The antibody Fv discussed here covers one face of the sporulation protein YabP from Eubacteriales. Its heavy chain lies against an acidic strand and the hydrophobic patch beside it, while its light chain reaches across neighboring strands toward a C-terminal helix. All structures and changes in binding are predicted, not measured.

Target sequence: MEENCKGNVLIEDRLKLTVTGVIDVDCFDNENVILITELGTLIVSGSNFRINRLNVDIGEIIIEGEISGLVYSDGYSRKSKGSFLSKMFK

Starting design: VH: QVQLQQSGAEVKKPGESLKISCEASGYDFTSYRIGWVRQMPGKGLEWMGIINPKFGFIRYSPPFQGQVTITADRSITTAYLEWSSLKASDTAMYYCARPAFRGRAGSFDPWGQGTLVTVSS VL: DIQMTQSPDSLAVSLGERATINCESSQTLFHSFFGKNYLAWYQQKPGQPPKLLISWASTRASGVPDRFSGSGSGTSFTLTISSLQAEDVAVYYCQQSFSLLLTFGQGTRLEIK

Co-folded model of the target and the binder:
């Protein structure tokens, strides 16, 4: 019996990101992706983001682009907070 | 004006199917989620579920999972709530509502005018 | 699943007096990364859909009179009507959106004493 794995994050060459356990997408633009996941809100920073694959039934997204950072919101760095939060509430 | 216009009241019998609609206007339909709220006669508000029309994600409240289907048609900016087989206990007022803010579900503004569904023998 | 409990279930307040409605959540609604409490207040008059009064625990929605104010943080929140008017007779609901499984409080019925 599979144990209770709620999601995975795989980064390949900092150019391809696979995330499972995805419940919703809050934001997706060229520089910022916010994914709502079973493990919390995952915030992805970088450039040239585009969706390679999205399967809403199994909660899997594959993103291509240059990845500079990944943060779960409960582990947030205060230094990057201001500008990003401004985009969220526009 | 941002508006949600719901389909008219329905009188149905148990076992019949029903699909009610919520037509959105005055904004970019895919930029906001659409939620559905039930209010049984004389009772409070119950969140049923929500759809993200841009990406197709749907989230149901557990009591409604498998009991209703939420869909959206982006080409006519309309969300739907559907029952395959109505029960007398489905008698209620049904509201669609849009979050006031992008990216978050909640703080609903505006609300549709409501669709009264009556299910009786 | 986040439980939302309002108190009282009903209250009667004289015109011009202060009305206070409380809402408690079973878990914190404060999101440390976004710096917000994900709590909204609604007013529902008979035969009408709910109307948004307050977002993020304390931010008044457009067109809502200044006599309505929200306060609180974490798990305890308050809606205050500073000087009750006749048109404020309604049922009031709190609602959390911290979780994607949104929940409403059971409602508080407000009447003129």
């Amino acid at each position: 019996m599979e144990e209770n794995c709620k999601g995975n994050v795989l980064i390949e060459d900092r150019l391809k990101l696979t995330v499972t356990g995805v419940i919703d997408v809050d934001c997706f633009d060229n520089e910022n992706v916010i994914l709502i996941t079973e493990l919390g809100t995952l915030i992805v920073s970088g450039s040239n983001f585009r969706i390679n694959r999205l399967n809403v039934d199994i909660g899997e997204i594959i993103i291509e682009g240059e990845i500079s950072g990944l943060v779960y919101s409960d582990g947030y760095s205060r230094k990057s907070k201001g500008s990003f939060l401004s985009k969220m509430f526009k | 004006q941002v508006q949600l216009q719901q389909s008219g009241a329905e009188v149905k019998k148990p076992g019949e199917s029903l699909k009610i609609s919520c037509e959105a206007s005055g904004y970019d339909f895919t930029s906001y989620r659409i939620g559905w709220v039930r209010q049984m006669p004389g009772k409070g508000l119950e969140w049923m579920g929500i759809i993200n029309p841009k990406f197709g994600f749907i989230r149901y409240s557990p009591p409604f999972q498998g009991q209703v289907t939420i869909t959206a048609d982006r080409s006519i900016t309309t969300a739907y709530l559907e029952w395959s087989s109505l029960k007398a206990s489905d008698t209620a007022m049904y509201y669609c509502a849009r979050p006031a803010f992008r990216g978050r579900a909640g703080s609903f503004d505006p609300w549709g005018q409501g669709t009264l569904v009556t299910v009786s023998s | 699943d986040i439980q939302m409990t309002q108190s009282p279930d009903s209250l009667a307040v004289s015109l011009g007096e202060r009305a206070t409605i409380n809402c408690e959540s079973s878990q914190t609604l404060f999101h440390s990364f976004f710096g917000k409490n994900y709590l909204a207040w609604y007013q529902q008059k008979p035969g009408q859909p709910p109307k948004l009064l307050i977002s993020w625990a304390s931010t008044r929605a457009s067109g809502v009179p200044d006599r309505f104010s929200g306060s609180g943080s974490g798990t305890s929140f308050t809606l205050t009507i500073s000087s009750l008017q006749a048109e404020d007779v309604a049922v009031y609901y709190c609602q959390q959106s911290f979780s994607l499984l949104l929940t409403f409080g059971q409602g508080t019925r407000l009447e003129i004493k």

Numbering is sequential along each chain. Binder residues carry H: (heavy) or L: (light), and unprefixed residues belong to the target. The parent is the best design so far.

## Trial 1: H:Ala105

H:alanine 105 to isoleucine changes a CDR-H3 residue with no steady target contact. The modeled complex suggests that this loosens binding relative to the parent. The variant cannot be placed reliably, perhaps because a branched side chain crowds the loop.

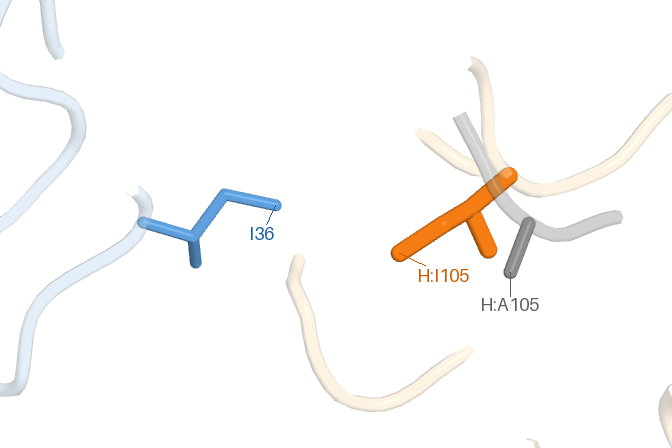
H:alanine 105 to isoleucine near Ile36, with the old side chain gray, the new one orange and target residues blue. Throughout, dashed lines are the polar contacts of just the one model drawn; the discussion ignores those that don't recur across predictions.

## Trial 2: L:His31

L:histidine 31 to phenylalanine replaces a CDR-L1 residue that hydrogen-bonds to Ser73. The predicted interface is much less stable. No dependable binding mode emerges, and since phenylalanine lacks histidine's ring nitrogens, the lost bond is a likely cause.

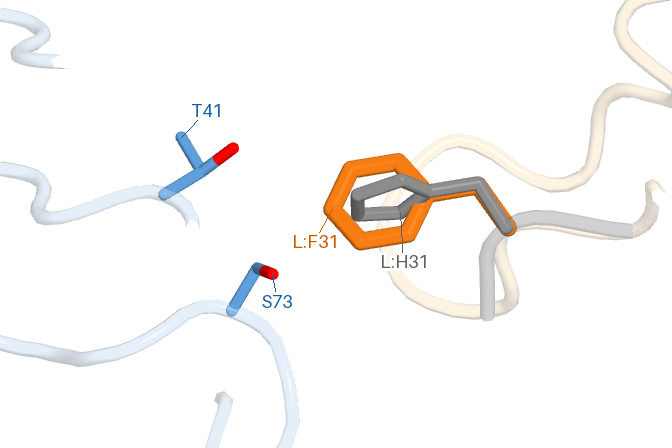
L:histidine 31 to phenylalanine, overlaid on the parent's pose beside Thr41 and Ser73.

## Trial 3: H:Arg33, H:Phe57, L:Phe34, L:Lys36

This trial combines H:arginine 33 to histidine, H:phenylalanine 57 to glutamate, L:phenylalanine 34 to histidine and L:lysine 36 to arginine. H:Arg33 forms salt bridges with Asp24 and Asp26, H:Phe57 covers Val22 through Val25 plus Leu54 and Val56, and L:Phe34 touches Thr41, Leu85 and Phe89. L:Lys36 has no steady partner.

The set seems strongly unfavorable to predicted binding, and the pose becomes uncertain. Weaker charge pairing and a carboxylate on a hydrophobic patch are both suspects, but neither is isolated.

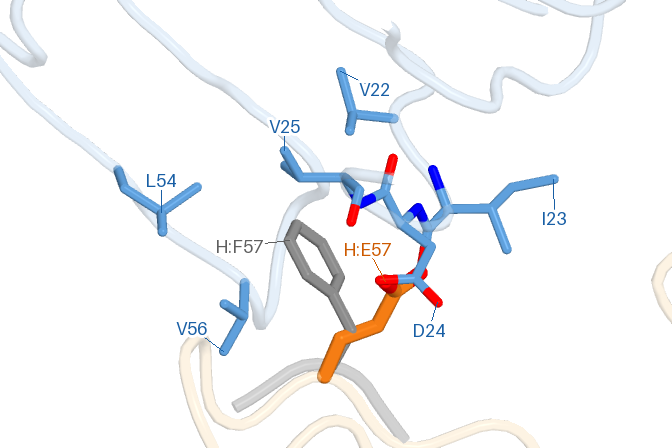
H:phenylalanine 57 to glutamate, overlaid on the parent's pose among Val22 through Val25, Leu54 and Val56.

## Trial 4: H:Phe55

H:phenylalanine 55 to leucine alters a CDR-H2 residue resting against Val25, Ile51 and Leu54. Once it is made, the modeled interaction is badly undermined. With no trustworthy pose, I can only infer that the site needs phenylalanine's size and shape as well as its hydrophobicity.

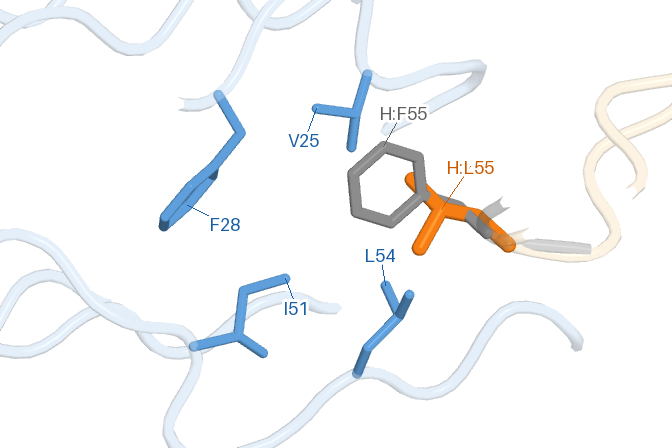
H:phenylalanine 55 to leucine beside Val25, Phe28, Ile51 and Leu54.

## Trial 5: H:Phe57

H:phenylalanine 57 to glutamine replaces the ring covering Val22 through Val25, Leu54 and Val56. The model suggests far looser binding than the parent's. The docking is unreliable, probably because a flexible polar amide is a poor cover for this largely nonpolar surface.

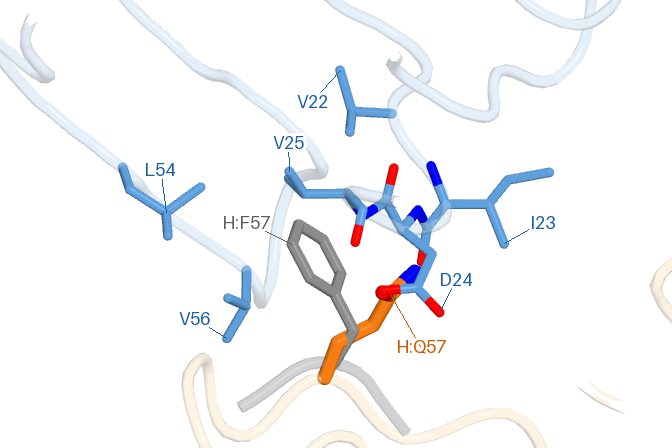
H:phenylalanine 57 to glutamine, overlaid on the parent's pose among Val22 through Val25, Leu54 and Val56.

## Trial 6: L:Phe33

L:phenylalanine 33 to tyrosine adds a hydroxyl to a CDR-L1 ring touching Ile43, Ser73 and Leu85. The modeled interface is plausibly more stable, and this variant becomes the parent.

L:Tyr33 keeps Ile43 and Ser73 but leaves Leu85, while L:Phe34 trades Leu85 for Ile34. No new hydrogen bond appears, so the benefit may come from the loop settling differently.

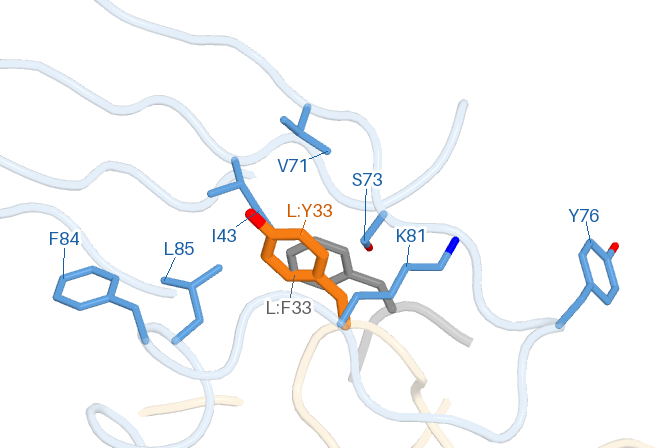
L:phenylalanine 33 to tyrosine, with Ile43, Ser73, Tyr76 and Leu85 among the surrounding residues.

## Trial 7: L:Leu100

L:leucine 100 to proline changes a CDR-L3 residue that now touches Asp24 and Ile36. It seems inconsequential for predicted binding, so the parent stays. Proline meets Ile23 instead, perhaps an even trade of modest contacts.

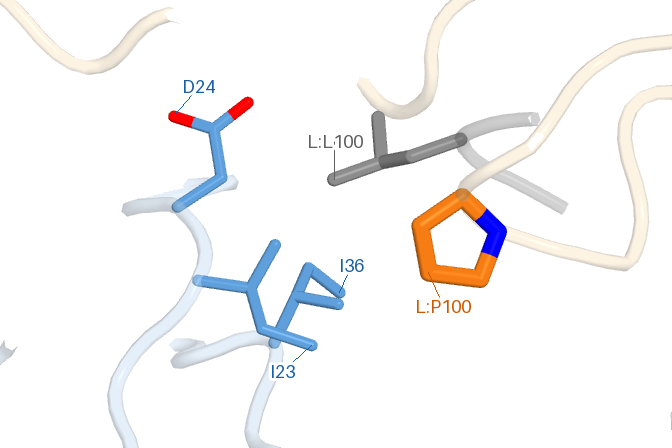
L:leucine 100 to proline near Ile23, Asp24 and Ile36.

## Trial 8: H:Arg33, H:Phe55, H:Phe57, H:Arg104

The substitutions are H:arginine 33 to tyrosine, H:phenylalanine 55 to tyrosine, H:phenylalanine 57 to valine and H:arginine 104 to histidine. H:Arg33 pairs with Asp24 and Asp26, both phenylalanines cover the patch around Val25 and Leu54, and H:Arg104 hydrogen-bonds to Thr41 and, through a backbone bond, to Asp26.

Once these are made, the predicted interaction is severely weakened, leaving no credible pose. Charge pairing and hydrophobic fit change together, so no single substitution takes the blame.

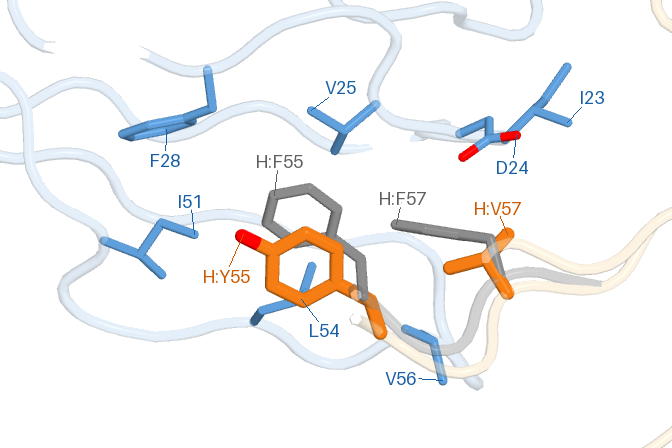
H:phenylalanine 57 to valine and H:phenylalanine 55 to tyrosine, overlaid on the parent's pose near Val25, Ile51, Leu54 and Val56.

## Trial 9: L:Leu100

L:leucine 100 to phenylalanine enlarges the side chain next to Asp24 and Ile36. The modeled complex suggests essentially unchanged binding, and the parent is kept. Like proline, the ring contacts Ile23 instead, so this position appears tolerant of different nonpolar shapes.

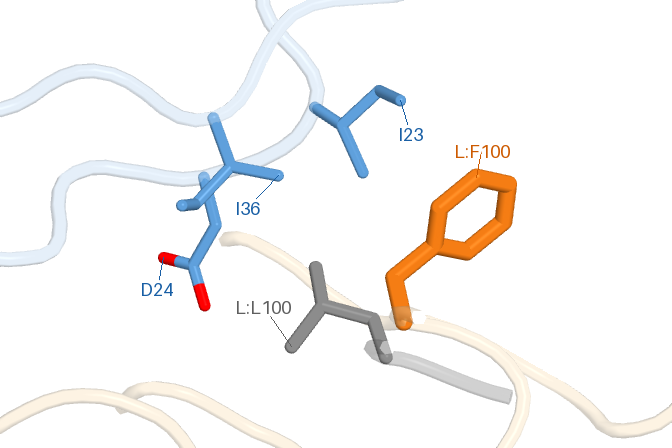
L:leucine 100 to phenylalanine near Ile23, Asp24 and Ile36.

## Trial 10: H:Arg59

H:arginine 59 to aspartate reverses the charge of a CDR-H2 residue lying against Ile23. The computed interface is far less stable. No placement is convincing, but repulsion from nearby Asp24 would make chemical sense.

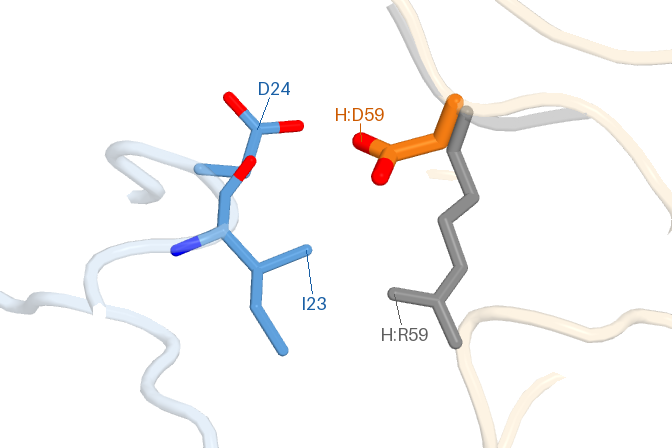
H:arginine 59 to aspartate, overlaid on the parent's pose beside Ile23 and Asp24.

## Trial 11: H:Asn52

H:asparagine 52 to histidine replaces a CDR-H2 amide that hydrogen-bonds to Asp24 and the Val25 backbone. In the prediction, it seems very unfavorable to binding. The pose is unresolved, and I suspect the bulkier ring cannot reproduce the amide's bonding geometry.

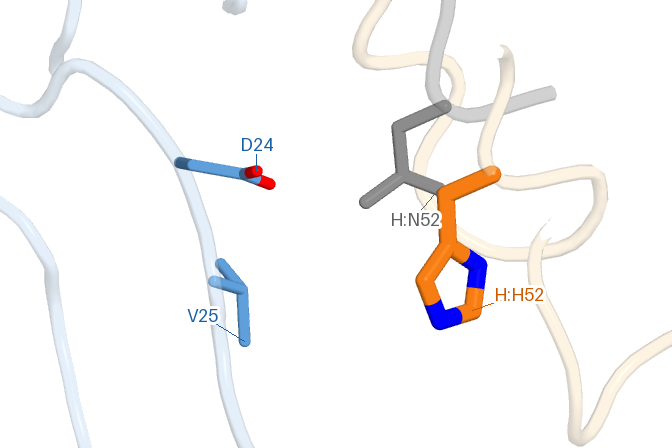
H:asparagine 52 to histidine beside Asp24 and Val25.

## Trial 12: H:Asn52, L:Thr28, L:Phe30, L:Tyr33

H:asparagine 52 to glutamine comes with L:threonine 28 to valine, L:phenylalanine 30 to leucine and L:tyrosine 33 to phenylalanine. H:Asn52 bonds to Asp24 and Val25, L:Tyr33 touches Ile43 and Ser73, and the other two lack steady contacts.

The modeled interaction is greatly undermined, with no reliable arrangement. Glutamine may be too long for asparagine's bonds, but the set also undoes trial 6, and the effects cannot be separated.

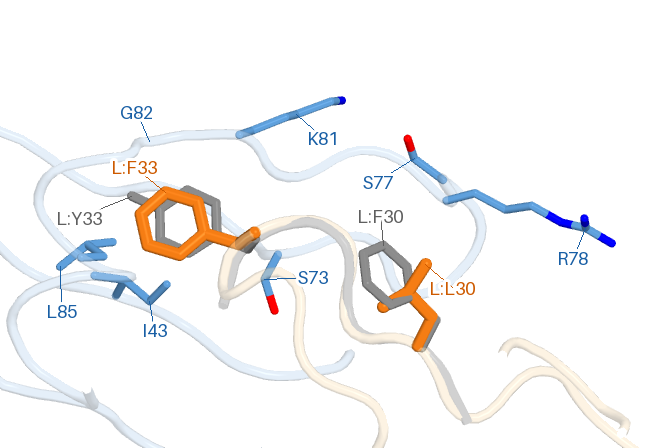
L:tyrosine 33 to phenylalanine and L:phenylalanine 30 to leucine, overlaid on the parent's pose near Ile43, Ser73 and Leu85.

## Trial 13: H:Gly103

H:glycine 103 to tyrosine adds a side chain where CDR-H3 only grazes Asp26. The modeled complex suggests tighter binding, making this the new parent.

The ring lies against Asp26 and Cys27, the pose shifts, and H:Arg59 gains a salt bridge with Asp24. Both the added surface and the new charge pair could contribute.

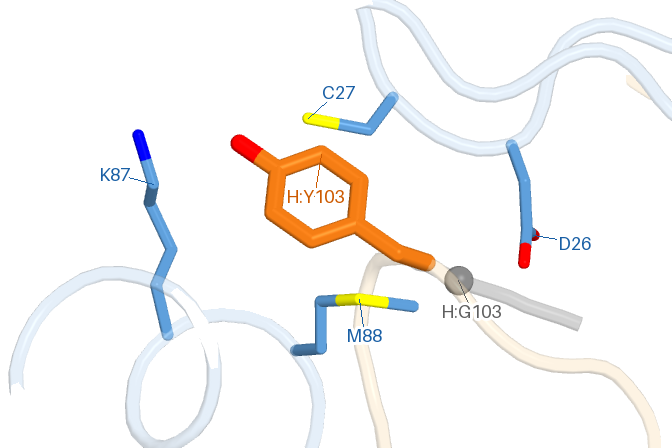
H:glycine 103 to tyrosine beside Asp26, Cys27, Lys87 and Met88.

## Trial 14: H:Phe101

H:phenylalanine 101 to tyrosine modifies a CDR-H3 ring against Phe89 and Lys90. The predicted interface is about as stable as before, and the parent stands. Tyrosine keeps both partners, so the hydroxyl apparently adds little. Elsewhere, L:Leu100 gains contact with Asp24 while H:Arg59 loses its salt bridge.

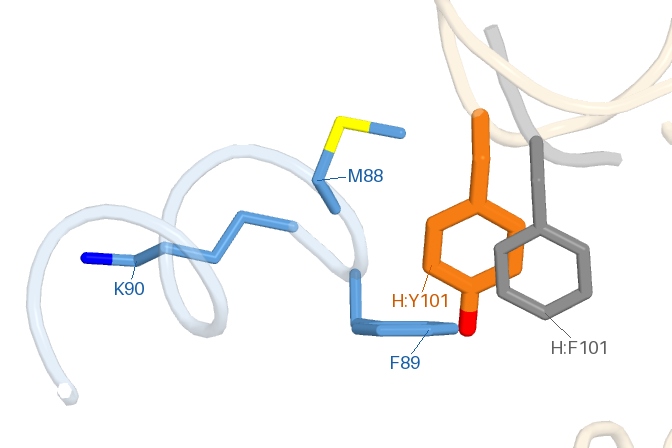
H:phenylalanine 101 to tyrosine beside Met88, Phe89 and Lys90.

## Trial 15: H:Tyr32, H:Arg104, L:Leu100, L:Leu101

This trial joins H:tyrosine 32 to histidine, H:arginine 104 to tyrosine, L:leucine 100 to proline and L:leucine 101 to threonine. H:Arg104 forms a salt bridge with Asp26, L:Leu100 touches Ile23 and Ile36, and the others have no steady partner.

The set seems favorable to predicted binding, and all four are carried forward. L:Pro100 keeps only Ile36, and the other new residues make no lasting target contact. The contacts do not explain the gain, though the H:Arg104 salt bridge appears dispensable here.

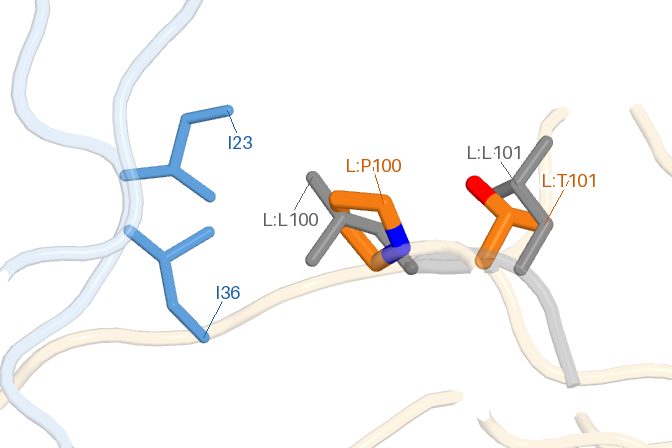
L:leucine 100 to proline and L:leucine 101 to threonine near Ile23 and Ile36.

## Trial 16: H:Phe55

H:phenylalanine 55 to proline replaces a ring now contacting Val25, Phe28, Ile51 and Leu54. Once it is made, the computed interaction is sharply weakened. The pose is doubtful, likely because proline cannot fill the site and may also distort the loop.

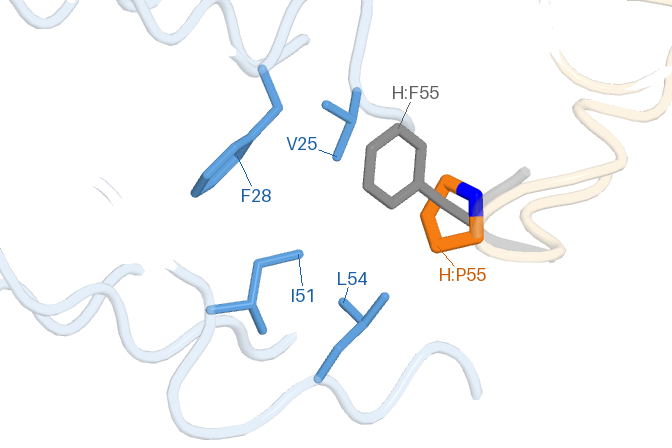
H:phenylalanine 55 to proline, overlaid on the parent's pose among Val25, Phe28, Ile51 and Leu54.

## Trial 17: L:Tyr38

L:tyrosine 38 to arginine changes a CDR-L1 residue that just brushes Phe89. The model suggests looser binding than the parent's. Arginine finds no steady partner, although L:Phe34 picks up Phe84. The tyrosine may support the loop, or a charge may suit this nonpolar helix face poorly.

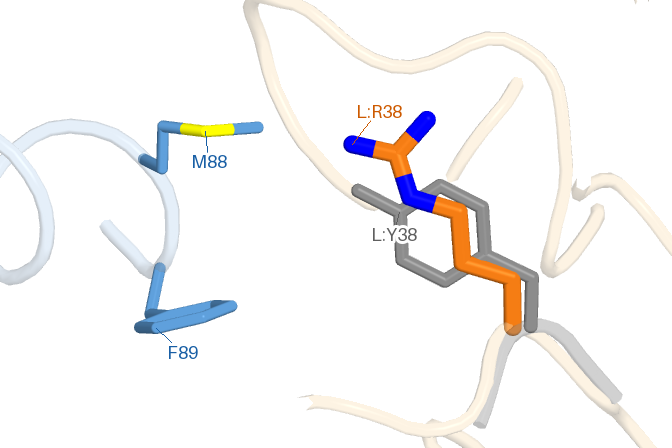
L:tyrosine 38 to arginine near Met88 and Phe89.

## Trial 18: H:Phe55

H:phenylalanine 55 to aspartate changes the residue seated among Val25, Phe28, Ile51 and Leu54. The predicted interface is much less stable. No believable pose remains, as one might expect when a short, charged side chain replaces a ring among hydrophobic neighbors.

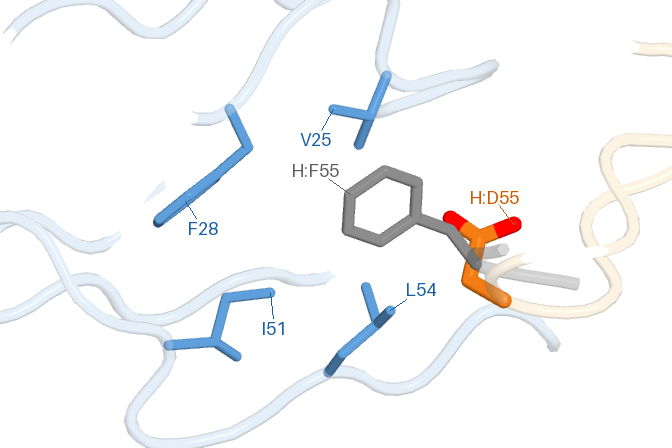
H:phenylalanine 55 to aspartate, overlaid on the parent's pose among Val25, Phe28, Ile51 and Leu54.

## What this target wants

The best design is the trial 15 variant, which also carries L:Tyr33 and H:Tyr103. Its interface is confidently modeled, and its predicted binding is far better than the starting design's.

Final design: VH: QVQLQQSGAEVKKPGESLKISCEASGYDFTSHRIGWVRQMPGKGLEWMGIINPKFGFIRYSPPFQGQVTITADRSITTAYLEWSSLKASDTAMYYCARPAFRYYAGSFDPWGQGTLVTVSS VL: DIQMTQSPDSLAVSLGERATINCESSQTLFHSYFGKNYLAWYQQKPGQPPKLLISWASTRASGVPDRFSGSGSGTSFTLTISSLQAEDVAVYYCQQSFSPTLTFGQGTRLEIK

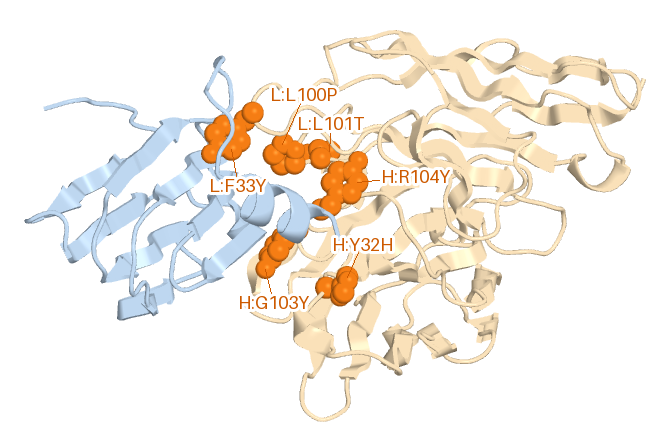
The final complex, with the target pale blue, the binder pale orange and side chains that differ from the start as orange spheres.

The predictions favor phenylalanine at H:55 and H:57, covering the hydrophobic patch around Val25 and Leu54. At the acidic strand, they favor the compact amide of H:Asn52, positive H:Arg59 near Asp24, and H:Tyr103 against Asp26 and Cys27. H:Arg33 pairs with both aspartates and looks worth keeping, though it is never changed alone.

On the light chain, the models favor hydrogen-bonding L:His31 and aromatic L:Tyr33 near Ser73. Target Phe89 is met by L:Phe34, L:Tyr38, L:Trp56 and H:Phe101, which argues for keeping that neighborhood aromatic. There is latitude for different nonpolar residues at L:100 and for tyrosine at H:101.

The predictions disfavor smaller or polar replacements for the CDR-H2 phenylalanines, negative charge near Asp24, extra bulk at H:52 or H:105, and arginine at L:38.